The binder, an antibody Fv, covers a stretch of helices and a short connecting loop near the N-terminus of a bacterial helix-turn-helix family protein. This surface mixes small hydrophobic side chains with serines, lysines and exposed backbone.

Target sequence: MQVRIKEIMVEKGVSSVSLADTIGVSKVTVSNLINNKTMPSVETLEKIASALDVPMWQLFASPVEVTDKSELTALIQYKENFYKADTIEELENIVAKIKVK

Starting design: VH: EVQLQQSGPELEKPGASVKISCKASGYTFLDGEVNWVKQSNGKSLEWIGNIAPRNGKTSYNQKFKGRATLTVDKSSSTAYMQLKSLTSEDSAVYYCARGDILTDTLDYWGQGTTLTVSS VL: DIQMTQSPASLSASVGETVTITCRASKNVDFFVAWYQQKQGKSPQLLVYNANNLAEGVPSRFSGSGSGTQFSLKINSLQPEDFGSYYCQHDVMYPLTFGGGTKLEIK

Predicted complex (target, then binder):
Amino acid sequence: MQVRIKEIMVEKGVSSVSLADTIGVSKVTVSNLINNKTMPSVETLEKIASALDVPMWQLFASPVEVTDKSELTALIQYKENFYKADTIEELENIVAKIKVK
Amino acid sequence: EVQLQQSGPELEKPGASVKISCKASGYTFLDGEVNWVKQSNGKSLEWIGNIAPRNGKTSYNQKFKGRATLTVDKSSSTAYMQLKSLTSEDSAVYYCARGDILTDTLDYWGQGTTLTVSS
Amino acid sequence: DIQMTQSPASLSASVGETVTITCRASKNVDFFVAWYQQKQGKSPQLLVYNANNLAEGVPSRFSGSGSGTQFSLKINSLQPEDFGSYYCQHDVMYPLTFGGGTKLEIK
């Protein structure tokens, strides 16, 4: 699984040392993440998404690149319900429904 | 073509404040951090801090925290450093410099602003 | 804070000689060291990033090396335009800190 952290850092103007400082990890850790040498924990991904001010799914998929190809498959269990999304737009709709409830 | 144009020399008295400007051109201002560096006696370099123009987030060297304030004006692509409670030890050349997002190196520097603090 | 100790403080050499400037970090900085050149009356300019990568437009007679706590900048076949001051800097964490500088004078 590849992450888009490097691309988002450039888009948001957030430097490697600034990101490391914000989320409490070493710059080596950030370097390994942006070069796809290590797989971050879910906890680390949450911190990165928050520090970059993006929803967590954007760490994995470009909103432009994915919405037209139906290459995403996501299966989500929330409480007693199951949801399936085949596009980023569908995933966003599921998240919005969960947040309202 | 990346340029960082700083404001001119400053002469101040102890206890005063000064605000130095750094106008950026030749790149997208919101996409880079602006760093500030003090050079004392034409030799010693000290990092003061930086600011991310997109969201205003600052980081400061503890030595300058509480005395230095970094701000930006997005509409004019200009960064500012305010230094208060001046002493003679603040007499130095102050640089702004662009921080590269991926390497964190200071790849473009302003021309420097000389500050003289004397009674 | 990480201290960067640079040596020598000054160095004299002739055109065509090879010189080496060293930098020691007080803590492990991995490969996150940059080198800057500052000519008299000018702003610093980036020479090397991540220990051994030359910045754009820097002549190949410059080279950087090292990792961990020991770093070097080497200038082969010294040219007249190379005189000035040289600084190492770590960028592994805040605060960013610089070495004390090396003044390179041409004999």

All structures and binding verdicts here come from computation, not from experiment. Binder residues are marked HC (heavy chain) or LC (light chain), and unmarked residues belong to the target. Numbering is sequential along each chain. Each step makes its replacements in the baseline, the best design so far.

Step 1. Would HC I101D + HC D104L + LC V92Q be preferred over the baseline for engaging the target?

Result: No, it is predicted to bind far worse, and the starting design stays. In CDR-H3, HC I101 lies along M9, V10 and the G13 to S15 loop. HC D104 hydrogen-bonds to S15 and the backbone of S16 and V17, and forms a salt bridge with K27. LC V92 only grazes V17 and K27. The variant cannot be placed reliably, so its contacts are unknown. Putting charge on a largely nonpolar patch and a hydrocarbon in a polar site could each be costly.

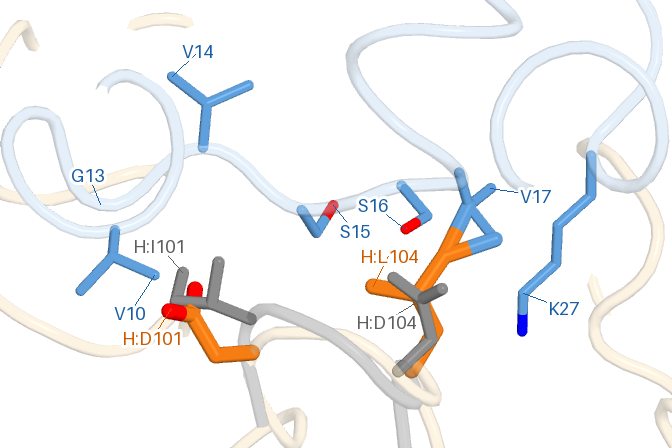
HC I101D + HC D104L near target V10, S15, V17 and K27, with old side chains gray, new ones orange and target residues blue. In every panel, a dashed line is a polar contact in that particular model; the discussion ignores those that don't recur across predictions.

Step 2. Can HC R54A + HC I101L + LC F31R out-bind the baseline?

Result: Yes, in the prediction it can, and it becomes the baseline. HC A54 gives up the arginine's hydrogen bonds to the backbone of E11 and K12. HC L101 loses M9 and V10 but keeps the loop contacts and a main-chain hydrogen bond with S16. LC 31 has no stable contact before or after. These losses do not explain the gain, though removing a positive charge beside K12 may help.

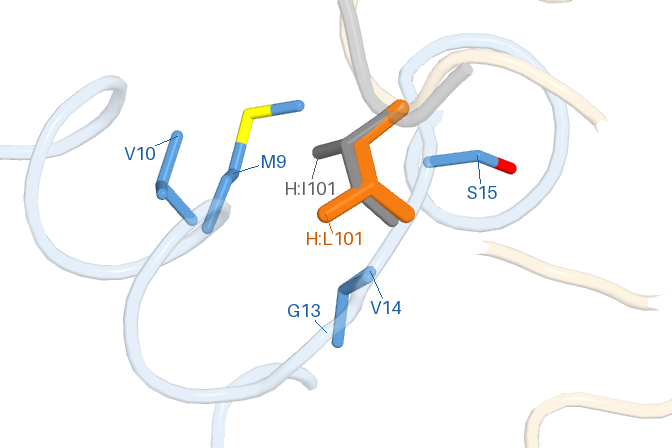
HC I101L beside target M9, V10 and G13 to S15.

Step 3. Should HC L101F + LC D91A + LC Y94F be avoided?

Result: Yes, predicted binding drops sharply, and the baseline stands. HC F101 shifts from the loop toward K6, M9 and V10. LC A91 keeps a backbone hydrogen bond to K27 but cannot form the aspartate's salt bridge. LC F94 touches V17, S18 and D21 as the tyrosine does. Losing a charge partner for K27 is a plausible cause, though it is not tested alone.

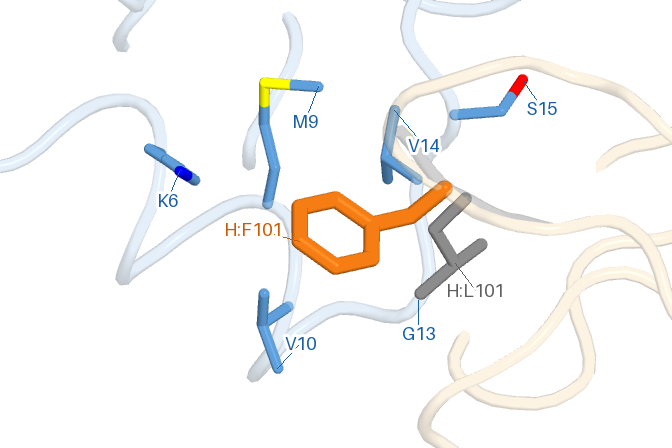
HC L101F with target K6, M9, V10 and G13 to S15.

Step 4. Is the HC D31L + HC L101Y + LC Y94F version a better binder than the baseline?

Result: No, it is modelled as a much poorer binder and is dropped. HC L31 only skims V10 to G13, and LC F94 keeps the tyrosine's contacts. HC Y101 reaches V10 and G13 but loses V14, S15 and the main-chain bond with S16. Its neighbors HC L102 and HC T103 lose their backbone bonds to S16 and K27. The larger ring may be displacing CDR-H3, which new hydrogen bonds from HC E33 and HC D104 evidently do not offset.

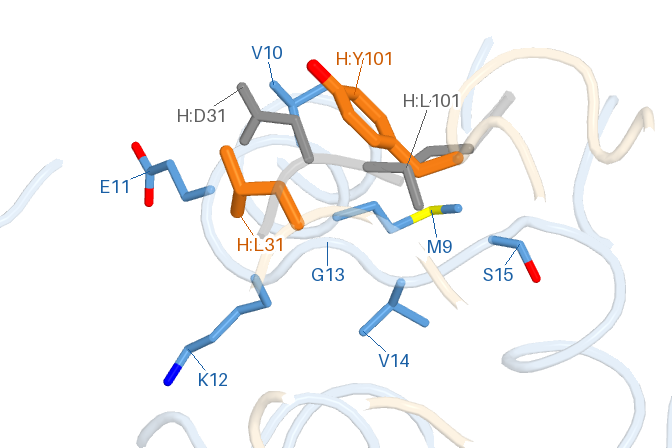
HC L101Y + HC D31L along target M9 to S15.

Step 5. Is HC D31E + HC L101T + HC D104N likely to be harmful to binding?

Result: Yes, it is predicted to be harmful, so the baseline is kept. HC E31 makes firmer contact with V10, and HC T101 trades the loop for M9 and V10. HC N104 preserves the hydrogen bonds to S15 and the V17 backbone but, being neutral, loses the salt bridge with K27. This suggests that the charge at HC 104 matters as well as its hydrogen bonding.

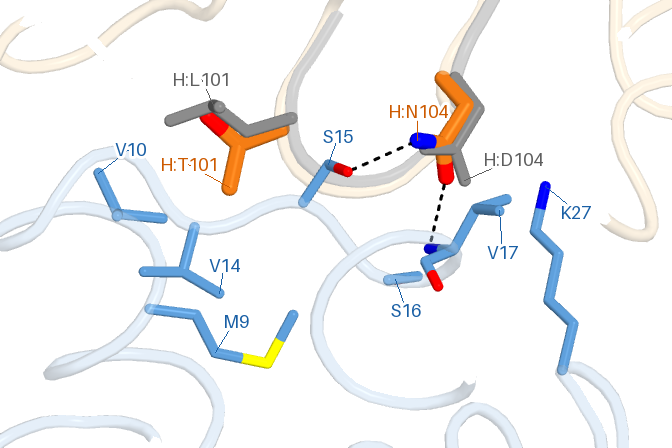
HC L101T + HC D104N near target M9, V10, S15, V17 and K27.

Step 6. Would HC D31N + HC A52L + LC D30T be a setback for this binder?

Result: Yes, computed binding worsens, and none of these is kept. HC N31 stays at the fringe near V10. HC L52 presses on G13, which the alanine only brushes, while HC E33 loses its packing against S15. LC T30 nearly lets go of V28, where the aspartate rests. The added contact at G13 may be too little to repay these losses.

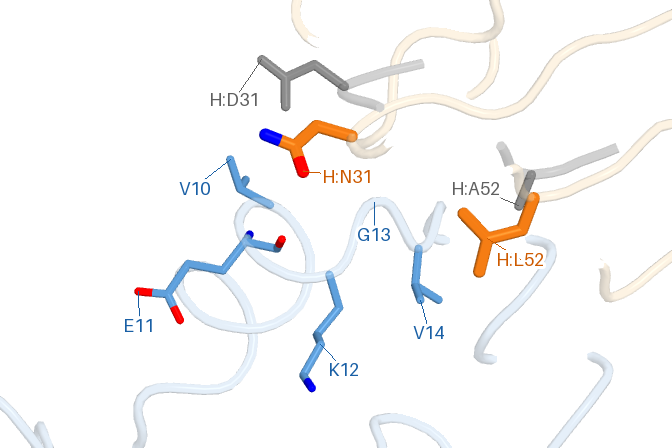
HC A52L + HC D31N beside target V10 to V14.

Step 7. Would LC L96F be preferred over the baseline for engaging the target?

Result: Yes, it is predicted to bind better and is carried forward. LC L96, in CDR-L3, has no lasting contact with the target, whereas the phenylalanine reaches V17. As the only replacement, it earns the credit. The larger ring probably buries more of this hydrophobic valine, outweighing the contact that HC L101 loses with V14.

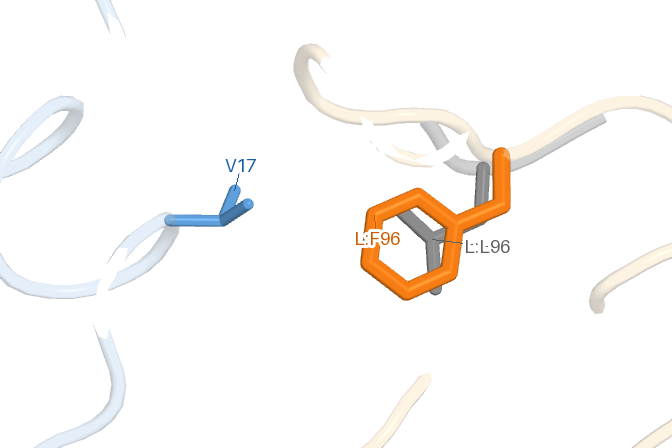
LC L96F next to target V17.

Step 8. Can HC D104W + LC F32Y + LC F96M out-bind the baseline?

Result: No, it falls far short in the prediction and is discarded. The replacements alter the aspartate that pairs with K27, the LC F32 ring against K27 and V28, and the new ring on V17. No dependable binding mode emerges. Tryptophan is likely too bulky for the aspartate's polar niche, but the LC changes may share the blame.

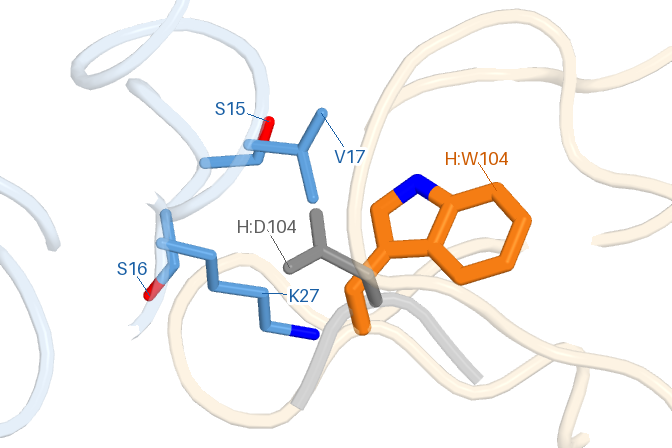
HC D104W, with the variant laid onto the earlier design's pose, near target S15, S16, V17 and K27.

Step 9. Should HC D31K + HC E33T + LC V92D be avoided?

Result: No, it boosts predicted binding and becomes the baseline. HC K31 settles against V10, which the aspartate only grazes. HC T33 gives up the glutamate's hydrogen bond to S15, and LC D92 stays in faint contact with V17 and K27. Elsewhere, HC L102 reaches I34 and LC R31 hydrogen-bonds to S31. A small resettling of the interface, or extra negative charge near K27, could explain the gain, but no single replacement can be credited.

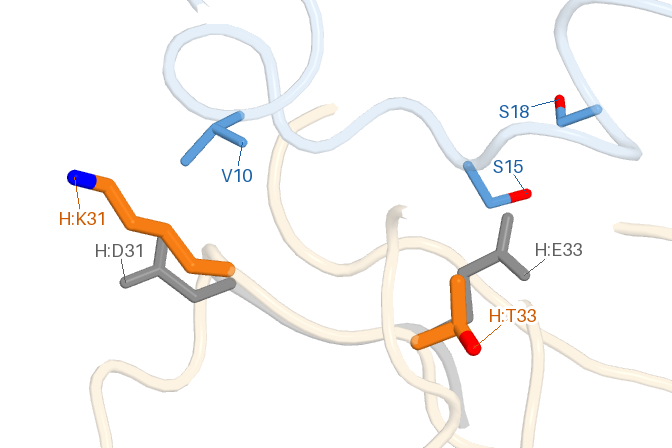
HC E33T + HC D31K near target V10, S15 and S18.

Step 10. Does HC L101Y + LC R31D + LC Y94L make a better binder than the baseline?

Result: No, it makes a poorer one in the model, so the baseline holds. HC Y101 adds V10 and V14 to the leucine's contacts, this time keeping the bond with S16, and LC L94 still meets V17. However, LC D31 lacks the arginine's hydrogen bond to S31. In CDR-H2, HC K57 loses its bond to T22 while HC N55 gains bonds to the K12 and G13 backbone. The lost bonds may matter more than the new contacts.

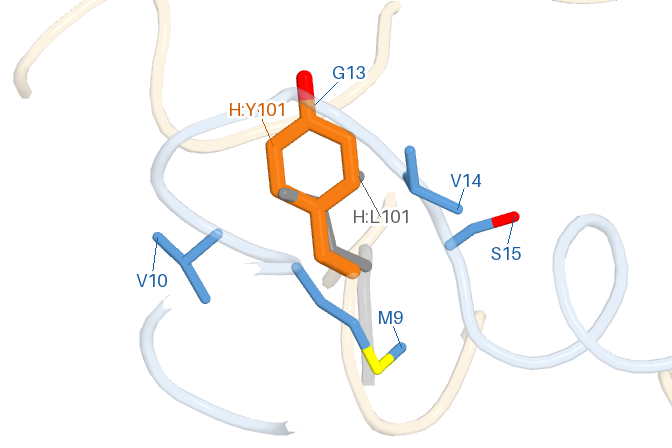
HC L101Y against target M9, V10 and G13 to S15.

Step 11. Is HC D104S likely to be harmful to binding?

Result: Yes, the prediction is that it harms binding, and the aspartate stays. The short, neutral serine only skims V17 and K27, losing the salt bridge and the hydrogen bonds to S15 and the V17 backbone. HC L102 also slips off I34. This lone replacement shows that HC D104 matters, probably because its carboxylate both accepts hydrogen bonds and balances the lysine.

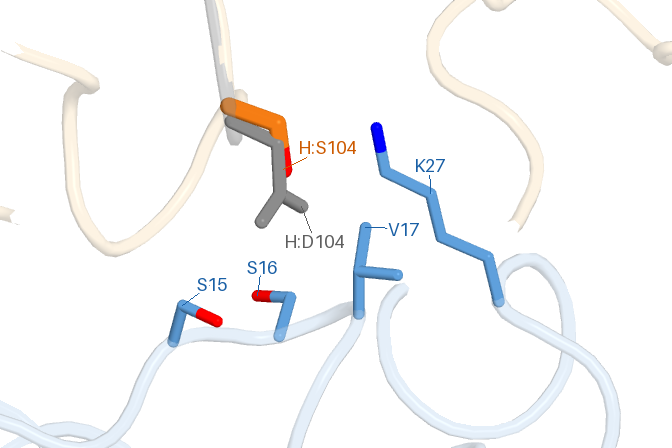
HC D104S among target S15, S16, V17 and K27.

Step 12. Would HC L101Y + HC D104H + LC Y94L be a setback for this binder?

Result: Yes, predicted binding worsens greatly, and the baseline is unchanged. The replacements affect contacts with the loop, K27 and V17, and the variant finds no trustworthy position on the target. HC Y101 and LC L94 still allow a modelled complex in step 10, so suspicion falls on HC H104, which is bulkier than aspartate and lacks its negative charge.

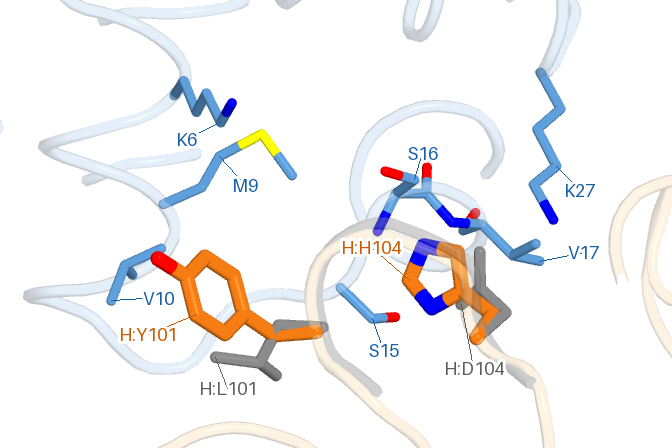
HC D104H + HC L101Y, with the variant laid onto the earlier design's pose, near target V10, S15, V17 and K27.

Step 13. Would HC G56D + LC D92A + LC M93E be preferred over the baseline for engaging the target?

Result: No, neither is predicted to bind better, so the baseline remains. HC 56 stays clear of the target. Before and after, LC 92 just brushes V17 and K27, and LC 93 brushes V17. These edge positions seem tolerant, although the new LC E93 could be compensating for the charge removed next door.

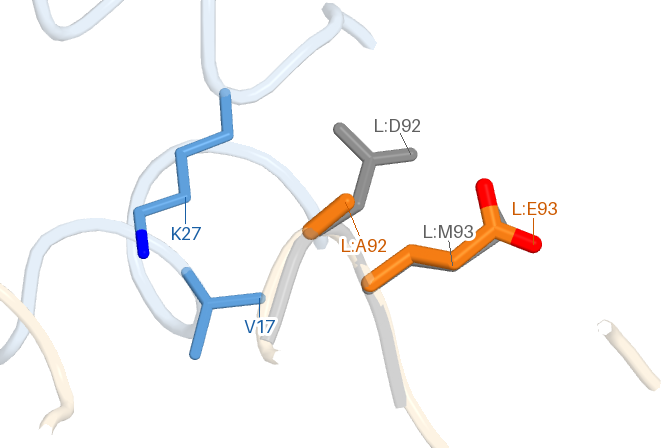
LC D92A + LC M93E near target V17 and K27.

Step 14. Can HC K31Y + HC V34I + HC A52H out-bind the baseline?

Result: No, it ties in the prediction and is not adopted. HC Y31 contacts E11 instead of V10, and HC 34 remains off the interface. HC H52 reaches beyond the alanine to lie against V14 and hydrogen-bond with S15. The richer contacts bring no net gain, perhaps because burying polar groups costs about as much as the new bonds return.

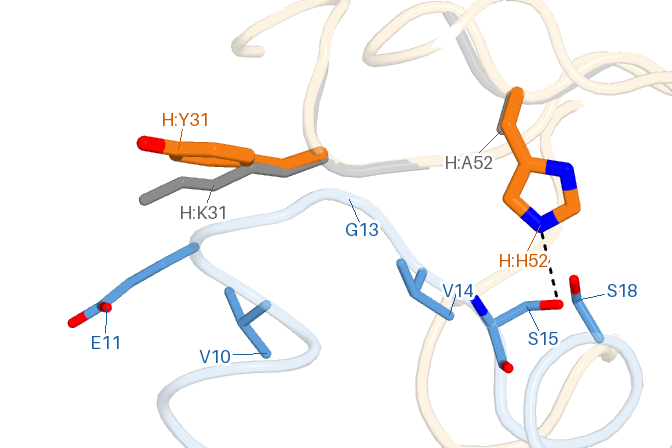
HC A52H + HC K31Y beside target V10, E11, V14 and S15.

Step 15. Should HC K31S be avoided?

Result: Not necessarily; it is computed to be neutral, and the baseline keeps its lysine. The serine loses the contact with V10 at no evident cost. That contact therefore seems dispensable, which argues against it being the source of the gain in step 9.

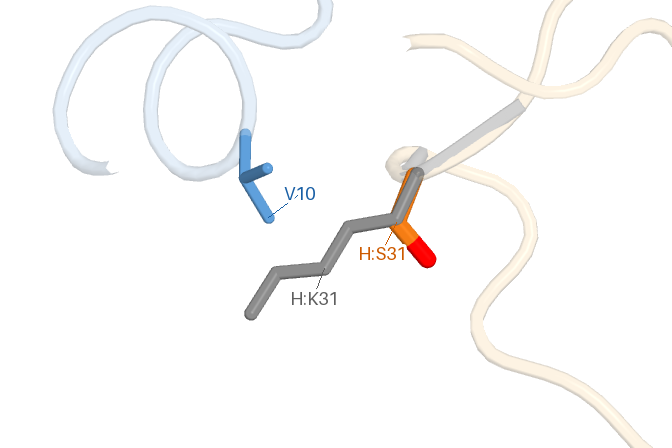
HC K31S near target V10.

The best design overall is the one from step 9, which is predicted to bind far better than the start and has a confidently modelled interface. It carries HC D31K + HC E33T + HC R54A + HC I101L + LC F31R + LC V92D + LC L96F.

Final design: VH: EVQLQQSGPELEKPGASVKISCKASGYTFLKGTVNWVKQSNGKSLEWIGNIAPANGKTSYNQKFKGRATLTVDKSSSTAYMQLKSLTSEDSAVYYCARGDLLTDTLDYWGQGTTLTVSS VL: DIQMTQSPASLSASVGETVTITCRASKNVDRFVAWYQQKQGKSPQLLVYNANNLAEGVPSRFSGSGSGTQFSLKINSLQPEDFGSYYCQHDDMYPFTFGGGTKLEIK

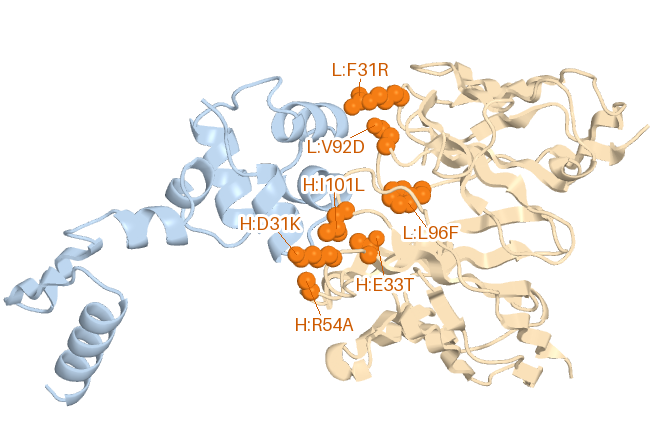
The whole final complex, with the target pale blue, the binder pale orange and side chains that differ from the start as orange spheres.

What does this target want from a binder?

The predictions favor acidic partners for K27. HC D104 is the best supported, since it also hydrogen-bonds to S15 and the V17 backbone, and LC D91 supplies another salt bridge. They also favor hydrophobic cover for V17, from phenylalanine at LC 96 alongside LC Y94. The best design keeps leucines at HC 101 and HC 102, lying on the loop and on K6, V10 and I34, with their backbones bonded to S16. LC F32 and LC D30 cover V28, while LC R31 and HC K57 donate hydrogen bonds to S31 and T22.

The predictions disfavor every replacement tried at HC 104, with the largest drops in variants carrying leucine, histidine or tryptophan there. Aromatic, polar or charged side chains at HC 101, and replacements of LC Y94, appear only in losing combinations, so they call for caution without being individually to blame. HC 31, HC 56, LC 92 and LC 93 seem to allow more freedom, and extra contacts at the edge of the site do not by themselves improve predicted binding.